Nanobody mutations against a Pirellulaceae plasmid stabilization system protein

Target, a plasmid stabilization system protein from Pirellulaceae: MSRYLLSHSANANLDEIAGDASNAVAILEALHNTFQVLANHPGVGTLREDLLPGIRVFSPPRPANNYVIFFYPISGGIEVAAVIHGSRDWISMFTDGFRPKKS

Starting nanobody, numbered sequentially along the chain: QVQLVESGGGLVQAGGSLRLSCAASGYTSGILIMGWFRQAPGKEREGVAAMKISDGTTLYADSVKGRFTISRDKGKNTVYLQMDSLKPEDTATYYCAAVVRTSSGQLRFHWGQGTQVTVSS

This is the structural model for those sequences.
């Protein structure tokens, strides 16, 4: 079975989500379920070479629908590079020194 | 594995108080968040209160702010929900929930079986 790995940056993003809302458990559960879907079918994410080489993006369902998942396909699944609130200017975040970990 | 056991639900008159408990057992060192959800008949489950275990940050739904307090014991294995100034609209099944990071770095989610809180007018 395919599985997901969380980068250091993605873990920090999830930690921030944990401190932001009284329904954070439900948001994180929706994200987890989405990570599993992406691990099994990495091609459903949209390739965004304009952001970083090989990075893919996906918008999870409710209640996590306000976040965008950034990930890389890897052997045996995916590596989640970031989980960013969709209202943020995440394009500028990539150009401002965000460097997702790659193996 | 983490197991969650809730207790403390019951019937109370409006204006009264109840204290819910959620005891966590098993692999508790990986717990990131513990929190309380509730679901009334015909409604979606809603988050009520949450605690980020690493620093004790607490968060509340607007509908319960000032009336409900989430807290934890010294061992951080049990969280409580003190419910004061209860209203009939607080009537629901209350669920404890936890997010755990496993030793392999993945997330796991645990939900209690629920405890009924009924507030009579």
């Amino acid at each position: 079975m395919s599985r997901y790995l969380l980068s250091h940056s993605a873990n920090a993003n999830l930690d921030e989500i944990a401190g932001d809302a009284s329904n954070a458990v439900a948001i994180l559960e929706a994200l987890h379920n989405t990570f599993q879907v992406l691990a099994n079918h990495p091609g459903v994410g949209t390739l965004r070479e304009d952001l970083l080489p090989g990075i893919r993006v996906f918008s999870p369902p409710r209640p996590a629908n306000n976040y965008v998942i950034f990930f890389y396909p890897i052997s045996g699944g995916i590596e989640v590079a970031a989980v960013i609130h969709g209202s943020r200017d995440w394009i500028s975040m990539f150009t401002d020194g965000f460097r997702p970990k790659k193996s | 594995q983490v197991q969650l056991v809730e207790s403390g639900g019951g019937l109370v008159q409006a204006g009264g108080s109840l204290r819910l408990s959620c005891a966590a057992s098993g692999y508790t060192s990986g717990i990131l968040i513990m929190g309380w959800f509730r679901q009334a008949p015909g409604k979606e489950r809603e988050g009520v209160a949450a605690m980020k275990i690493s620093d004790g940050t607490t968060l509340y739904a607007d509908s319960v702010k000032g009336r409900f307090t989430i807290s934890r014991d010294k061992g951080k294995n049990t969280v409580y929900l003190q419910m004061d100034s209860l209203k009939p609209e607080d009537t629901a099944t209350y669920y404890c929930a936890a997010v755990v990071r496993t030793s392999s770095g993945q997330l796991r989610f645990h939900w209690g079986q629920g405890t009924q809180v009924t507030v009579s007018s």

All structures and effects on binding described here were computed, and none was tested by experiment.

The first mutant had serine in place of the nanobody's Thr57, which grazed the target's Gly19, and valine in place of Ala97, which rested against the target's Val25. It scored far below the parent sequence, here the starting design. No reliable binding pose emerged, possibly because valine crowded Val25.

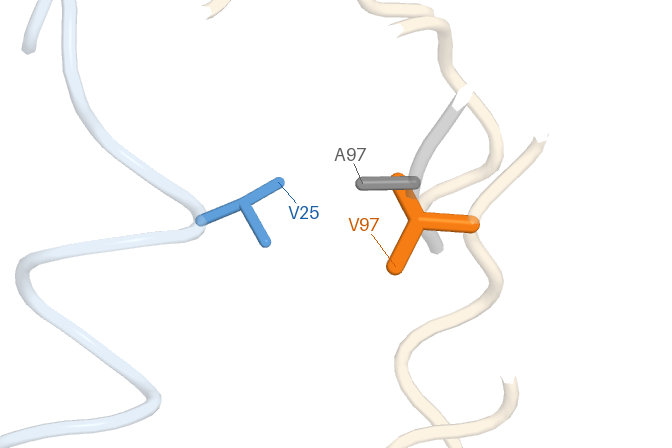
Valine in place of Ala97 near Val25, with the old side chain gray, the new one orange and the target blue. The close-ups each come from a single predicted structure, whose polar contacts are dashed; a bond that most other predictions lack is treated as absent in the text.

Arginine in place of Ser54, a CDR2 residue without lasting target contact, scored far below the parent sequence. The arginine found no partner either, while Lys52 lost its hydrogen bond to the backbone of the target's Asp15 and Trp111 left the target's Val25. The long side chain may have disturbed the loop.

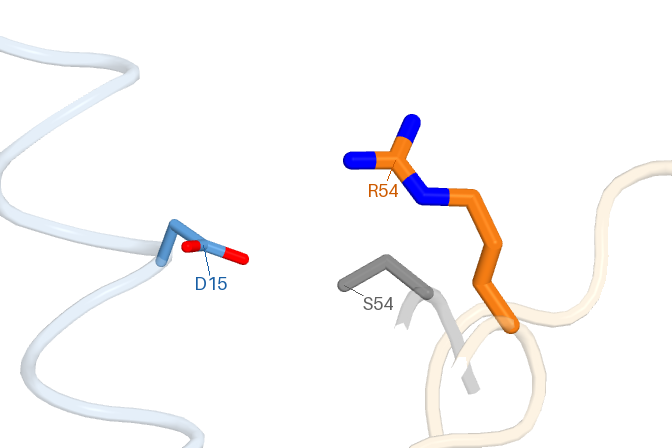
Arginine in place of Ser54, with the target's Asp15.

Phenylalanine in place of Ser54 was combined with glutamine in place of Gly105, which brushed the target's Leu6. The score fell below the parent's. Neither residue added a contact, and Trp111 again left Val25, with no evident cause.

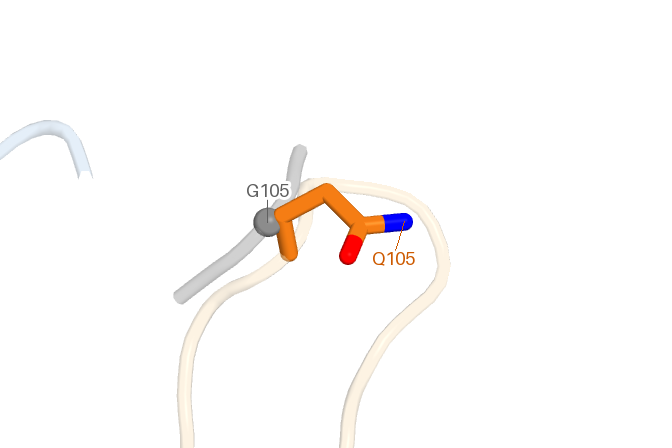
Glutamine in place of Gly105, with no target residue near enough to show.

Methionine went in place of Ile33, which lay against the target's Ala18 and Val25, and threonine in place of Phe109, which covered the target's Leu28, Glu29 and His32. This mutant scored far below the parent sequence and had no dependable pose. Altering two hydrophobic contacts at once may have loosened the fit.

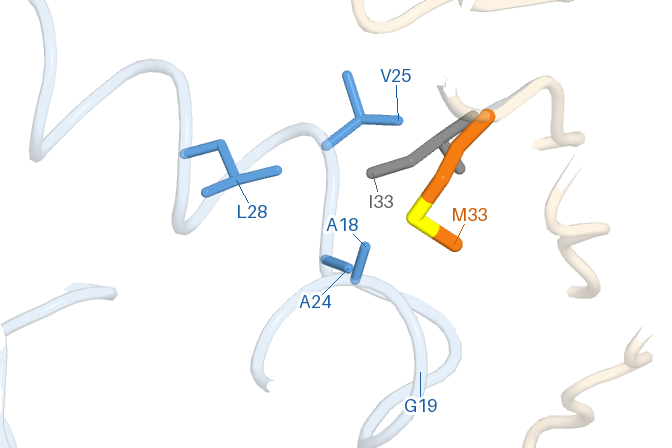
Methionine in place of Ile33, overlaid on the parent's pose near the target's Ala18, Ala24 and Val25.

Another mutant carried tyrosine in place of Leu59, which met the target's Gly19, Asp20 and Ala21, and asparagine in place of Phe109. It came in far below the parent. Its placement was uncertain, and either the added bulk at 59 or the polarity at 109 could have been responsible.

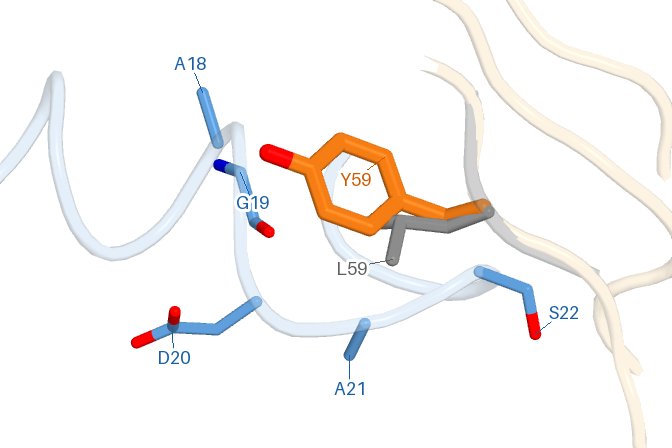
Tyrosine in place of Leu59, overlaid on the parent's pose beside target residues Ala18 to Ser22.

Glycine in place of Ala50, which touched the target's Ser22, together with histidine in place of Gly105, scored far below the parent sequence. No convincing complex formed in the model. Removing a methyl group and replacing a flexible loop glycine were both plausible costs.

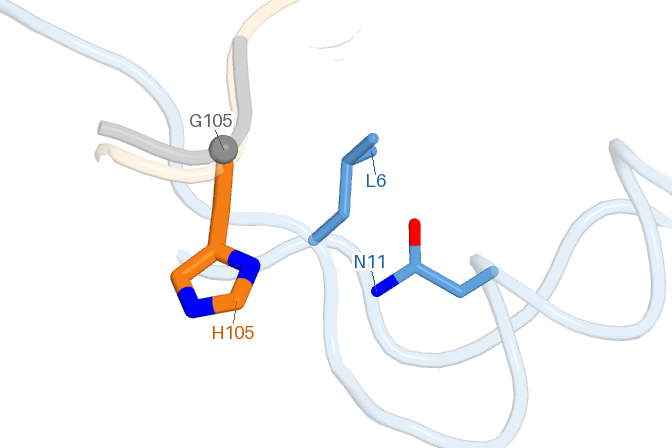
Histidine in place of Gly105, with the target's Leu6 and Asn11.

Phenylalanine in place of Ile33, next to the target's Ala18 and Val25, was paired with arginine in place of Gly105. The result was a score far below the parent's, again without a trustworthy pose. Either larger residue might have been hard to accommodate.

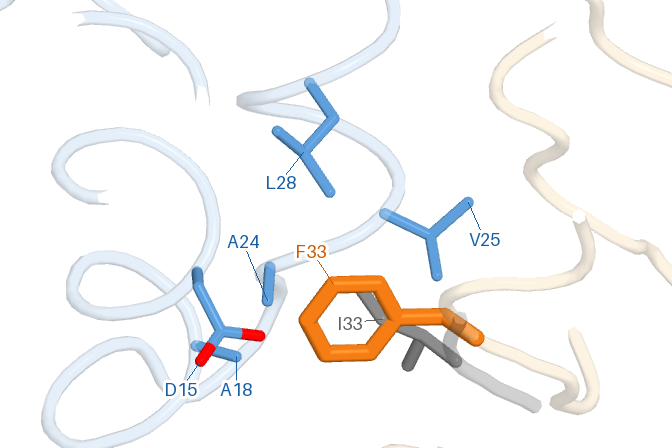
Phenylalanine in place of Ile33, near the target's Ala18, Ala24, Val25 and Leu28.

In CDR3, histidine went in place of Phe109 and asparagine in place of Leu107, whose backbone hydrogen-bonded to the target's Tyr4 and His32. The pair scored far below the parent sequence and could not be placed with confidence. More polar side chains probably suited the surface around the target's Leu28 poorly.

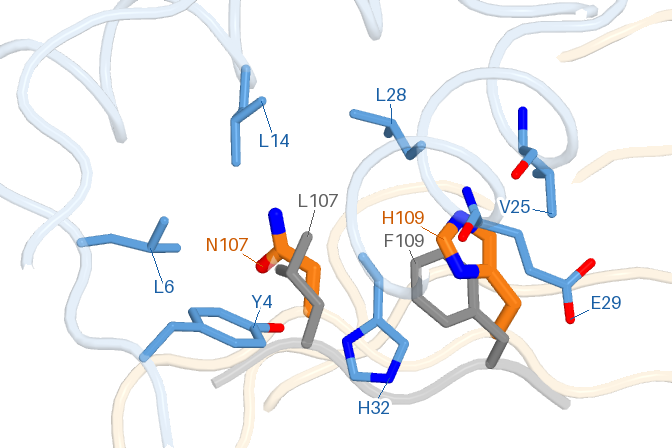
Histidine in place of Phe109 and asparagine in place of Leu107, overlaid on the parent's pose near the target's Tyr4, Leu28 and His32.

Asparagine was tried alone in place of Leu59, the neighbor of the target's Gly19 to Ala21. The mutant scored above the parent sequence and replaced it. Asn59 hydrogen-bonded to the Gly19 backbone and lay along the target's Asp20, Ala21 and Ser22, while the nanobody's Lys52 and Thr57 settled against Gly19. Exposed backbone at the end of a target helix likely suited a small amide better than a hydrocarbon.

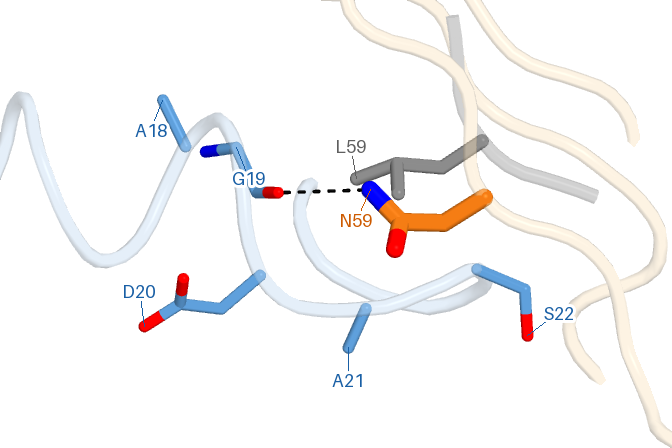
Asparagine in place of Leu59, with target residues Ala18 to Ser22.

Asparagines were then put in place of both Ala50, beside the target's Ser22, and Lys52, which held the target's Asp15 by a salt bridge and a hydrogen bond to its backbone. This mutant scored far below the new parent. Asn50 bonded to the backbone of the target's Ala18, but Asn52 hardly reached Asp15, and Ile33 and Thr57 each lost a contact. Arg101 formed its own salt bridge to Asp15, which apparently did not make up for the loss of the lysine.

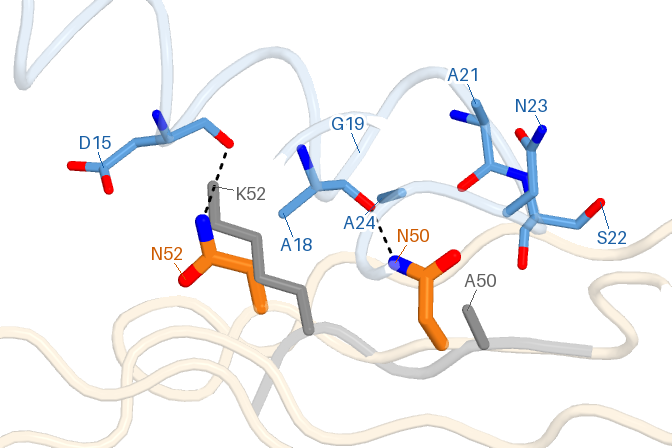
Asparagines in place of Ala50 and Lys52, near the target's Asp15, Ala18 and Ser22.

Alanine in place of Val99, which touched the target's Val25 and Leu28, came with proline in place of Phe109, over the target's Leu28, Glu29 and His32. Together they scored above the parent sequence, and both were kept. Ala99 retained only Leu28 and Pro109 only Glu29, but the nanobody's Leu107 now pressed against the target's Leu14 and Leu28 and gained a backbone hydrogen bond to Tyr4. The smaller residues may have let CDR3 sit closer, with proline stiffening it. An aromatic ring at 109 was thus dispensable in this combination.

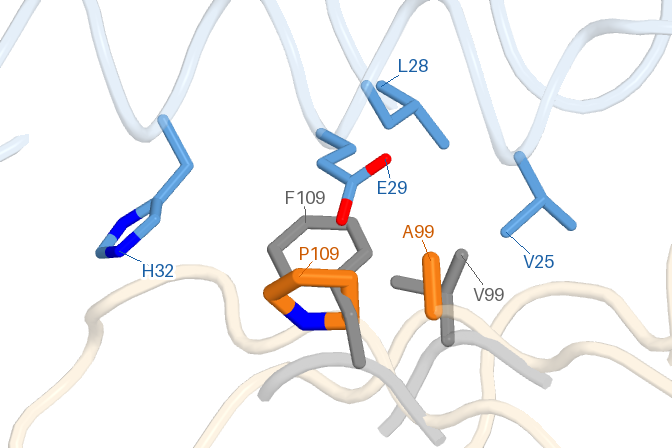
Proline in place of Phe109 and alanine in place of Val99, with the target's Val25, Leu28, Glu29 and His32.

Phenylalanine in place of Ile33, which by now touched the target's Ala18, Ala24 and Val25, was retried with serine in place of Asn59, the partner of the Gly19 backbone. The score dropped far below the parent's, with no credible pose. The ring may have been too large, or the serine too short to keep the hydrogen bond.

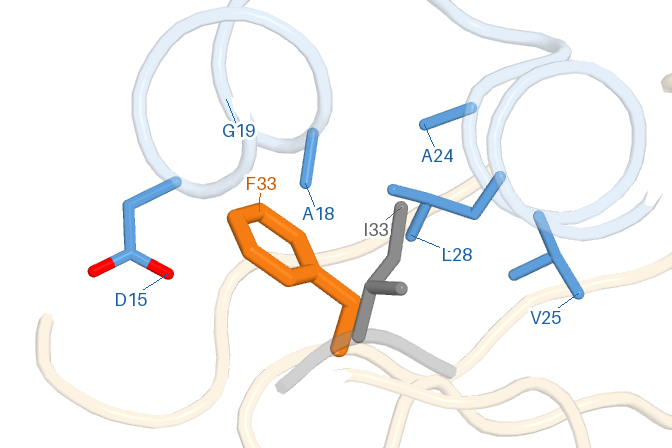
Phenylalanine in place of Ile33, near the target's Ala18, Gly19, Ala24 and Val25.

The next mutant had arginine in place of Lys52, the partner of the target's Asp15, and tyrosine in place of Arg101, which hydrogen-bonded to the target's Asn11. It scored above the parent sequence and became the new parent. Arg52 preserved the lysine's contacts, and Tyr101 still bonded to Asn11, though no longer to its backbone. The nanobody's Leu32 gained contact with the target's Asp15 and Ala18, and Asn59 with Asp20. Arginine's broad charged group may have fitted Asp15 better, but neither mutation was tested alone.

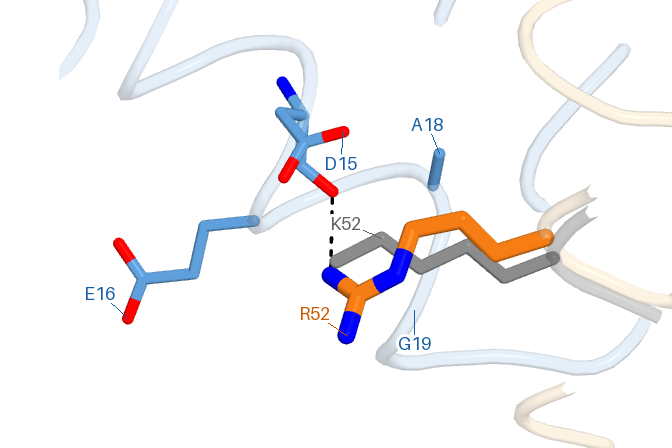
Arginine in place of Lys52, with the target's Asp15, Glu16, Ala18 and Gly19.

Tryptophan in place of Ile33, against the target's Ala18, Ala24 and Val25, and leucine in place of Thr57, against the target's Gly19, together scored far below the parent sequence. The model gave no firm pose, plausibly because the indole could not fit so close to the target.

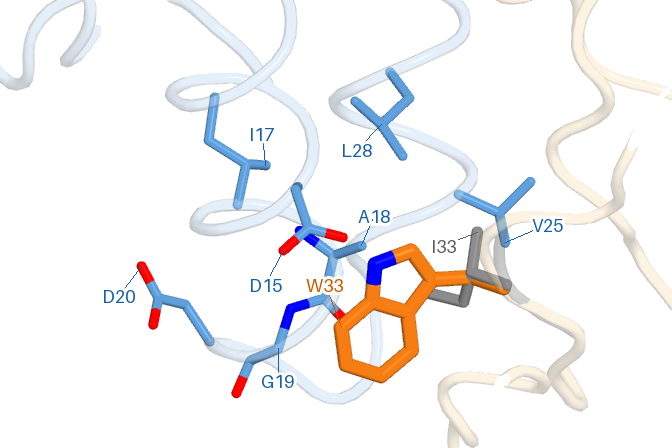
Tryptophan in place of Ile33, overlaid on the parent's pose near the target's Ala18, Val25 and Leu28.

Leucine in place of Ile33 was joined by methionine in place of Ala98, which only skimmed the target's Val25. This mutant scored below the parent. Leu33 kept all of isoleucine's partners and Met98 added none, while Ala99 lost the target's Leu28, suggesting a small shift in CDR3.

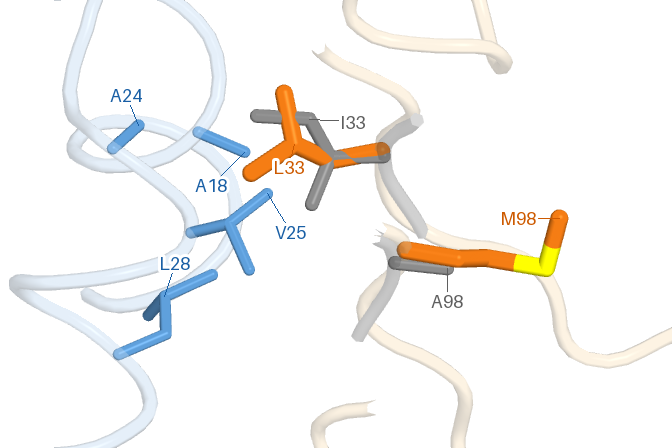
Leucine in place of Ile33 and methionine in place of Ala98, with the target's Ala18, Ala24, Val25 and Leu28.

Isoleucine in place of Thr57, which rested on the target's Gly19, scored about level with the parent sequence and was not kept. Ile57 made only glancing contact with Gly19, so that contact probably mattered little.

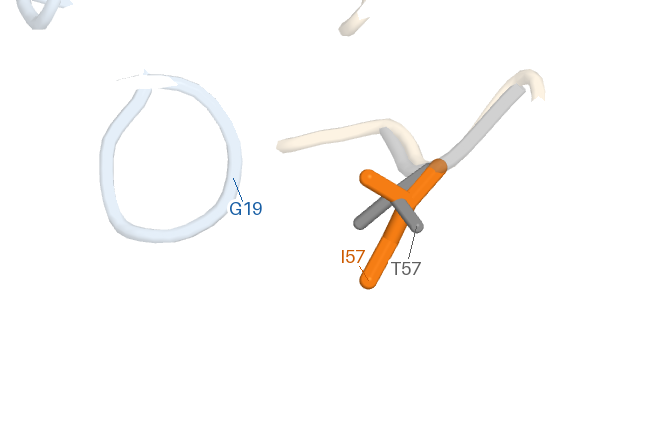
Isoleucine in place of Thr57, with the target's Gly19.

The best design carried Arg52, Asn59, Ala99, Tyr101 and Pro109, had a confidently predicted interface and scored far above the starting nanobody: QVQLVESGGGLVQAGGSLRLSCAASGYTSGILIMGWFRQAPGKEREGVAAMRISDGTTNYADSVKGRFTISRDKGKNTVYLQMDSLKPEDTATYYCAAAVYTSSGQLRPHWGQGTQVTVSS

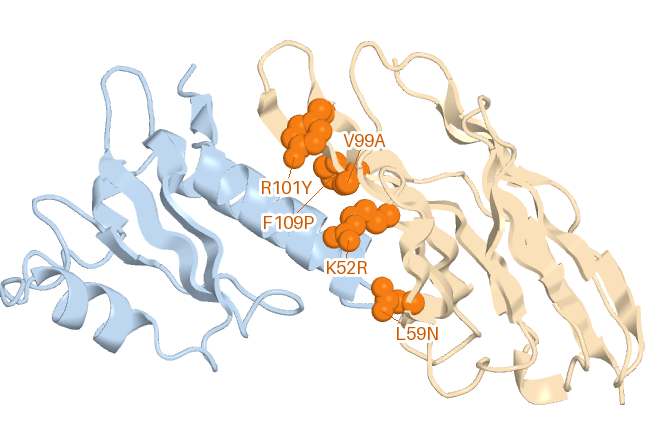
The final complex, with the target pale blue, the nanobody pale orange and side chains changed from the start as orange spheres.

Against this target, the predictions favored a close hydrophobic fit bordered by polar contacts. The nanobody's Ile33, Phe37, Ala97, Ala99 and Leu107 covered the target's Leu14, Ala18, Ala24, Val25 and Leu28, with alanine at 99 and proline at 109 preferred as a pair. Around that patch, the favored design had a long, positively charged residue at 52 for the target's Asp15, a small amide at 59 for the Gly19 backbone and a hydrogen-bonding side chain at 101 for Asn11. The backbone of Leu107 bonded to the target's Tyr4 and His32. In the framework, Glu44 paired with the target's Arg62, and Arg45 and Trp111 with its Glu29.

The predictions argued against replacing Ile33, especially with an aromatic residue, and against enlarging Ser54 or Gly105, losing the charge at 52, or putting polar residues at 107 or 109. Most of those mutations came in pairs, so their individual costs remained uncertain.